Mutating a minibinder against a cyclic nucleotide-binding protein

The starting design is a 73-residue, three-helix minibinder set against the strands and a long helix of its target, a cyclic nucleotide-binding domain-containing protein from a Deltaproteobacteria bacterium.

Starting design: SKRRRLMRVLMRALIQLILIVAGGPEYGGASSREVLEEIIEKLSEAIKEADDDPELQRALKALRRIVRRYRAR

Target: MRSAAARKQPEAAGQYDAAVERRVEYLRSVSLFDEIAADHDALYYFASIMEDRAYEPGVDILTEGSASSEMFILMTGTASVFKKTPEGDAFRVAILKSEAHAFFGEGGLIHDEVKTATITSDTACHCLVLSRKAFQDFGDRHPEWALPFYRRIAASVLTRLRKANDDMMVLYKALVSEIRGH

The binder's first helix lies across target Phe91 and Val93. The following loop tucks Tyr27 into a hydrophobic pocket and hydrogen-bonds to the target's backbone. The second helix rests near target Ile95, and the third runs alongside target Asp167 to Glu178. All structures and changes in binding here come from computation, not experiment.

Mutations are made in the parent, the best design so far. Residues belong to the binder unless marked as the target's.

1. Q: What do Tyr27Phe and Ser31Asp do together? A: Predicted affinity is essentially unchanged, so the parent stays. Phe27 meets the same target residues as tyrosine, Val81, Phe104, Ala117 and Ile119, suggesting that the ring matters more than its hydroxyl. Asp31 keeps the backbone hydrogen bond to target Ile95.

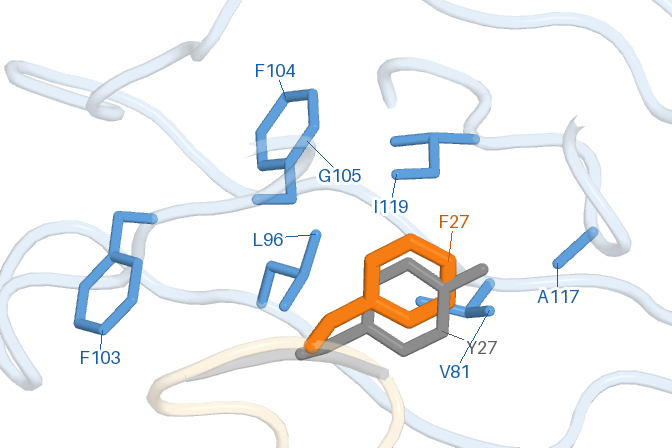
Tyr27Phe, with the old side chain gray, the new one orange, and target residues including Val81, Phe104 and Ile119 blue. Dashes in these pictures mark polar contacts in a single prediction; the discussion ignores those that don't recur across predictions.

2. Q: How does Ser31Phe fare? A: It scores below the parent and is dropped. The backbone bond to target Ile95 survives, and the ring adds contact with target Ala100. These contacts do not explain the decline, though a bulky hydrophobic group may suit this loop poorly.

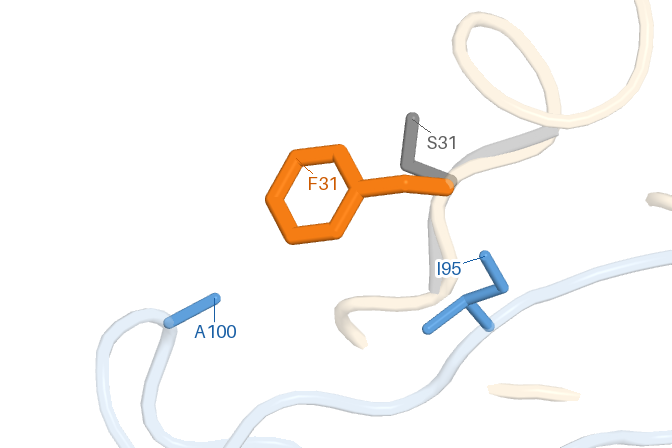
Ser31Phe beside target Ile95 and Ala100.

3. Q: What happens with Gly23Ile and Ser31Asp? A: Predicted binding is stronger, and this design becomes the parent. In the first helix, Gly23 only grazes target Lys83, whereas isoleucine nestles against it and target Val93. Asp31 retains the backbone bond to target Ile95. Filling a gap with a hydrophobic side chain is a plausible explanation, but neither mutation is tested alone.

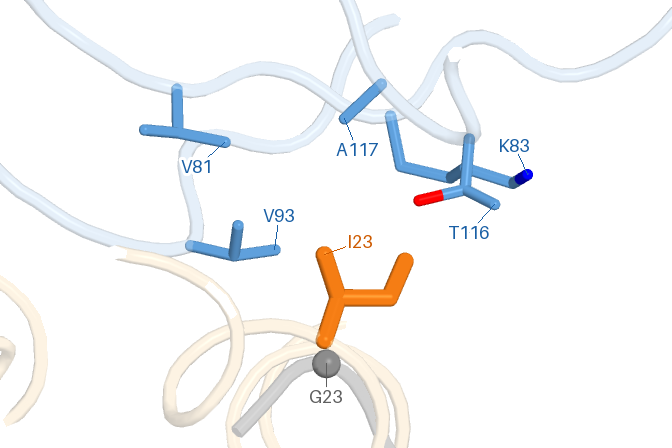
Gly23Ile among target residues including Val81, Lys83 and Val93.

4. Q: Does Lys61Glu change anything? A: The design scores about level with the parent and is not kept. Neither residue at this third-helix position makes lasting contact with the target, which probably explains why reversing the charge is tolerated.

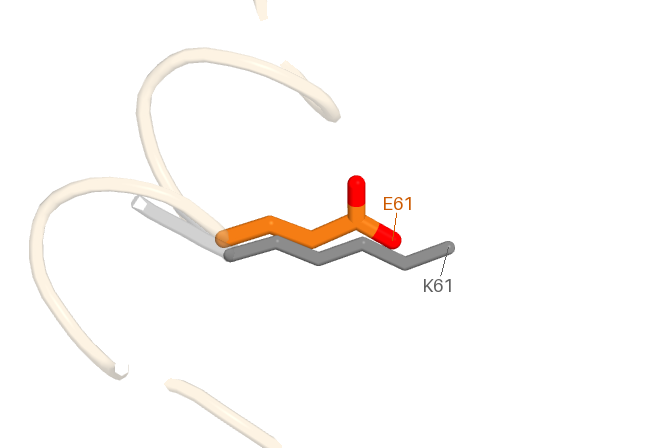
Lys61Glu, with no target residue near enough to draw.

5. Q: What about Glu34Asp with Val35Ile? A: Predicted binding holds steady, and the parent remains. In the second helix, the shorter Asp34 keeps the salt bridge to target Lys97 but no longer leans on target Ile95. Ile35 adds target Val93 to valine's contacts. The effects may each be small, or may cancel.

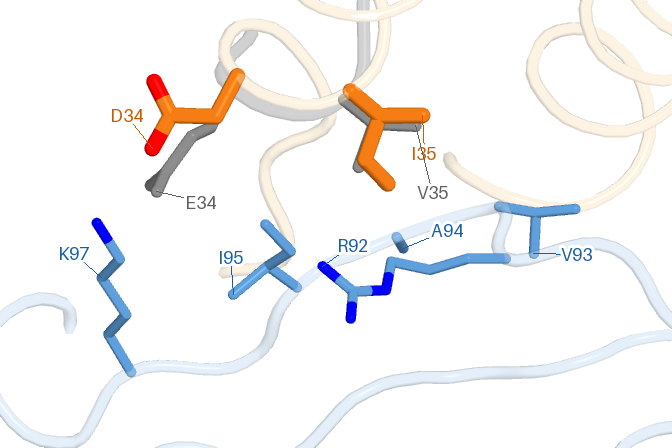
Glu34Asp and Val35Ile with target Arg92 through Ile95 and Lys97.

6. Q: What follows from Gln16Glu and Ser32Met? A: Predicted affinity decreases, and both are discarded. Glu16, in the first helix, still touches target Phe91 but loses the hydrogen bond to the backbone of target Arg92. Met32, in the second, trades a hydrogen bond to the backbone of target Val93 for contact with target Ala94. Arg12 also loses its salt bridge to target Asp89. Neither new side chain normally donates hydrogen bonds, a likely drawback against backbone carbonyls, although their effects cannot be separated.

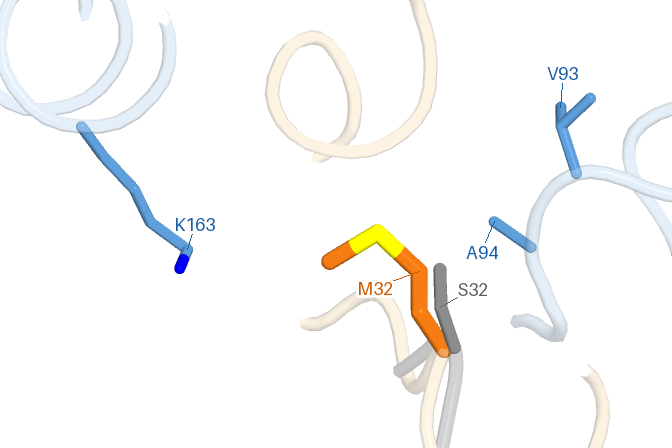
Ser32Met near target Val93, Ala94 and Lys163.

7. Q: How does Arg69Lys compare? A: It scores much like the parent, which is retained. Lysine stays against target Ala174 from the third helix but lacks arginine's hydrogen bond to that residue's backbone, so the bond appears dispensable.

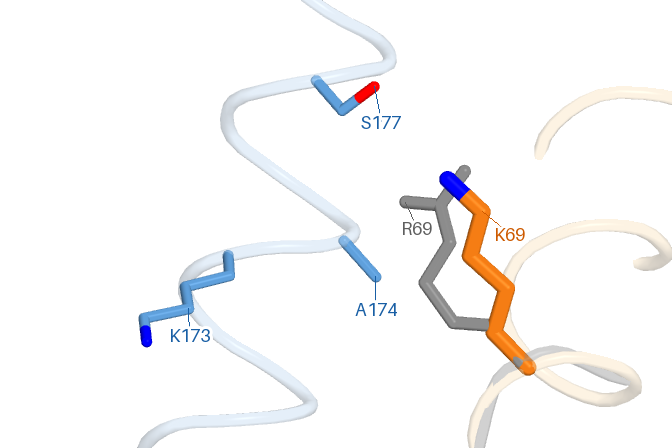
Arg69Lys facing target Lys173, Ala174 and Ser177.

8. Q: What is the effect of Glu26Leu? A: Predicted affinity increases, and Leu26 joins Ile23 and Asp31 in the parent. At the end of the first helix, glutamate's hydrogen bond to target Thr116 gives way to one from the Leu26 backbone to target Arg160. A backbone bond does not require leucine, so the benefit may be indirect: the helix end could settle differently, or avoid the cost of partly burying a charge.

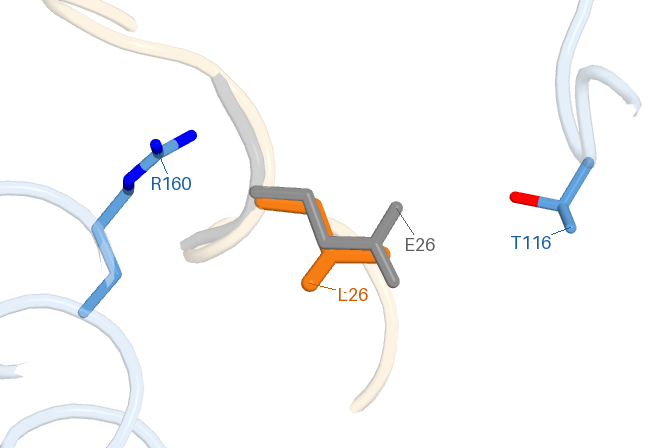
Glu26Leu with target Thr116 and Arg160.

9. Q: What does Arg69Ser do? A: By the model, the design is about as likely to bind, and the parent stands. The short serine loses steady contact with target Ala174, and Arg73 stops packing against target Asp167. Neither contact seems essential.

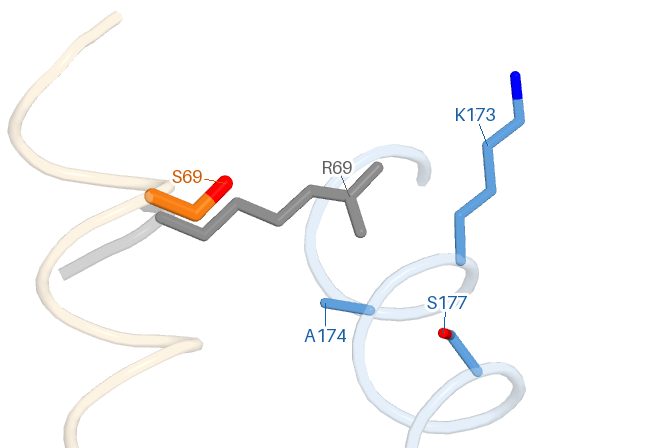
Arg69Ser opposite target Lys173, Ala174 and Ser177.

10. Q: How do Arg12Asp and Ser44Thr turn out? A: Predicted affinity hardly moves, and neither is adopted. Asp12, in the first helix, still touches target Phe91, but the salt bridge with target Asp89 becomes a pairing of like charges. Arg73 also loses its packing on target Asp167. Position 44, in the second helix, has no stable target contact either way. The contacts suggest a penalty that does not appear, perhaps because water screens the charges.

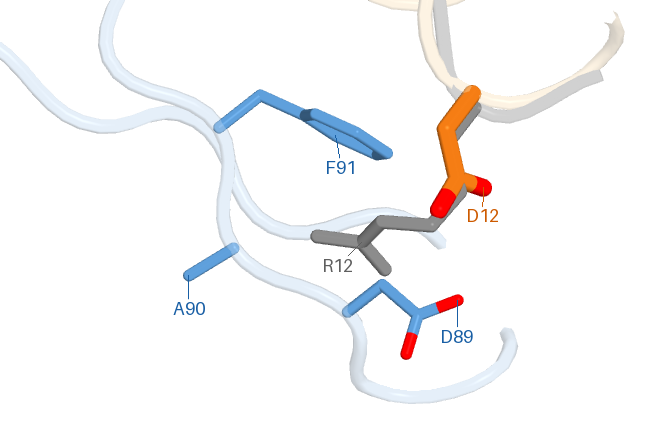
Arg12Asp beside target Asp89, Ala90 and Phe91.

11. Q: What does Arg69Lys do now that the parent carries Leu26? A: Predicted binding is again similar, and arginine stays. Both side chains rest on target Ala174, as might be expected of two long, positively charged residues.

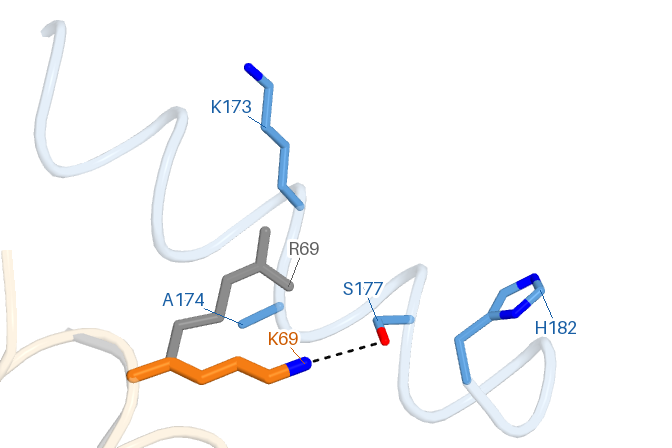
Arg69Lys with target Lys173, Ala174, Ser177 and His182.

12. Q: What comes of Leu17Arg with Ile20Phe? A: The design scores far below the parent and is rejected. In the first helix, Leu17 only brushes target Leu171, and arginine makes just glancing contact there and with target Asp167. Phe20 largely loses isoleucine's packing against target Val93. Ser32 loses its hydrogen bond, and Ile66 and Arg73 lose some packing, despite gains such as a salt bridge from Glu38 to target Arg92. The added charge, the larger ring or both may shift how the binder sits.

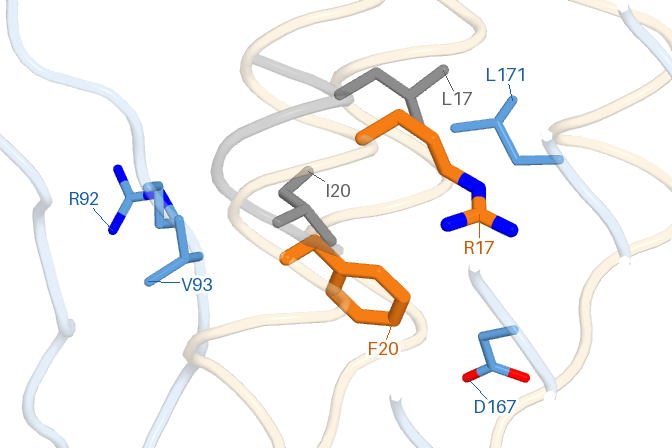
Leu17Arg and Ile20Phe with target Arg92, Val93, Asp167 and Leu171.

13. Q: Where do Leu19Tyr and Arg73His leave the design? A: It scores on a par with the parent and does not replace it. Tyr19, in the first helix, keeps contact with target Lys83 and Phe91 and also reaches target Val93. The terminal His73 swaps a salt bridge with target Asp167 for a hydrogen bond and removes a like charge near target Lys163. Arg69 gains a hydrogen bond to target Ser177. Gains and losses may balance.

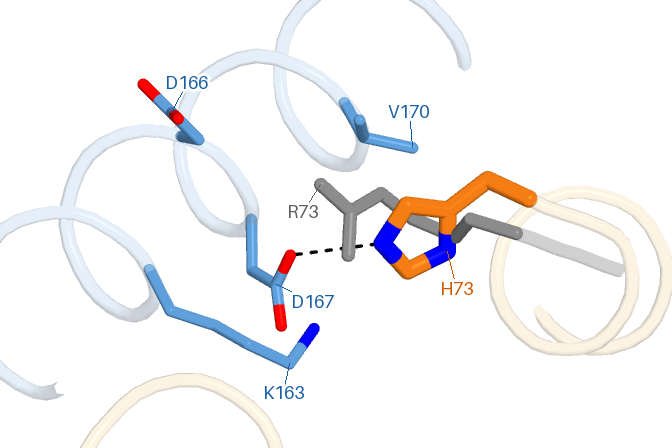
Arg73His near target Lys163, Asp166, Asp167 and Val170.

14. Q: And Ser32Asn with Arg65Lys? A: Predicted binding is weaker, so the parent is kept. Lys65, in the third helix, preserves the packing and salt bridge with target Glu178. Asn32 loses the hydrogen bond to the backbone of target Val93, and Arg73 packs against target Asp167 no longer. Asparagine may be too long for serine's site, though this pair does not isolate the cause.

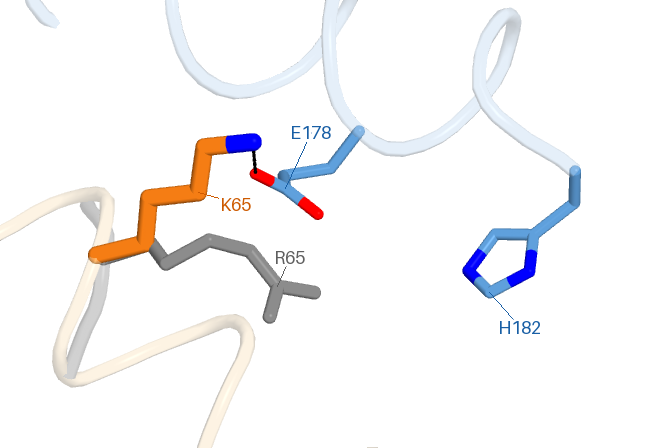
Arg65Lys beside target Glu178 and His182.

15. Q: What results from Asp31Pro and Arg69Lys? A: The design is less likely to bind, by the model, and is set aside. Proline has no backbone NH, and the hydrogen bond to target Ile95 disappears. Nearby, Gly28 and Ser32 lose their bonds to the target's backbone, while Tyr27 leaves target Phe104 and hydrogen-bonds to target Thr116. Lys69 stays on target Ala174 and adds a hydrogen bond to target Ser177. Since Arg69Lys alone is neutral, proline probably does the damage by reshaping the loop.

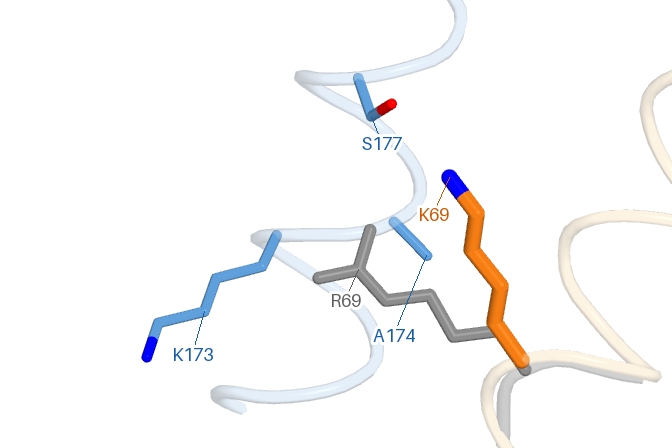
Arg69Lys alongside target Lys173, Ala174 and Ser177.

The best design overall is design 8, carrying Gly23Ile, Glu26Leu and Ser31Asp. It scores above the starting design, and its interface is predicted with confidence.

Final design: SKRRRLMRVLMRALIQLILIVAIGPLYGGADSREVLEEIIEKLSEAIKEADDDPELQRALKALRRIVRRYRAR

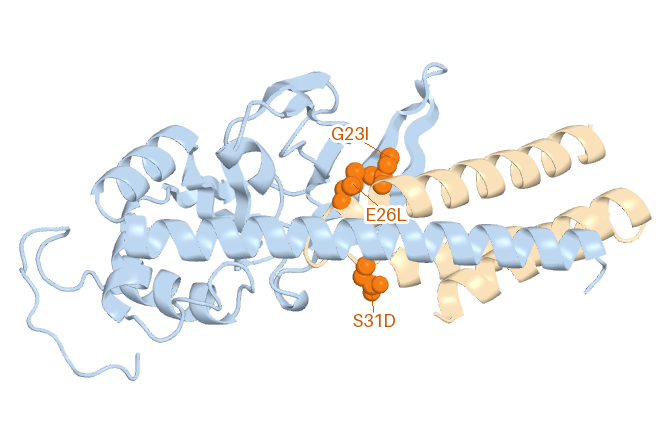
The whole final complex, with the target pale blue, the binder pale orange and side chains that differ from the start as orange spheres.

The predictions favor a binder that covers target Phe91, Val93 and Lys83 with hydrophobic side chains at positions 15, 19, 20 and 23, and has leucine rather than glutamate at 26. An aromatic ring at 27, tyrosine or phenylalanine, occupies the pocket by target Val81, Phe104 and Ile119.

They also favor hydrogen bonds to the target's backbone, from the main chain of Gly28 and a small polar residue at 31, and apparently from the side chains of Gln16 and Ser32. Val21, Arg65, Ile66, Tyr70 and Arg73 engage the target's helix, while positions 12, 61 and 69 tolerate the substitutions tried.

By the model, the things to avoid are proline or phenylalanine at 31 and, on the evidence of paired mutations, larger residues at 32, glutamate at 16 and especially arginine at 17 combined with phenylalanine at 20.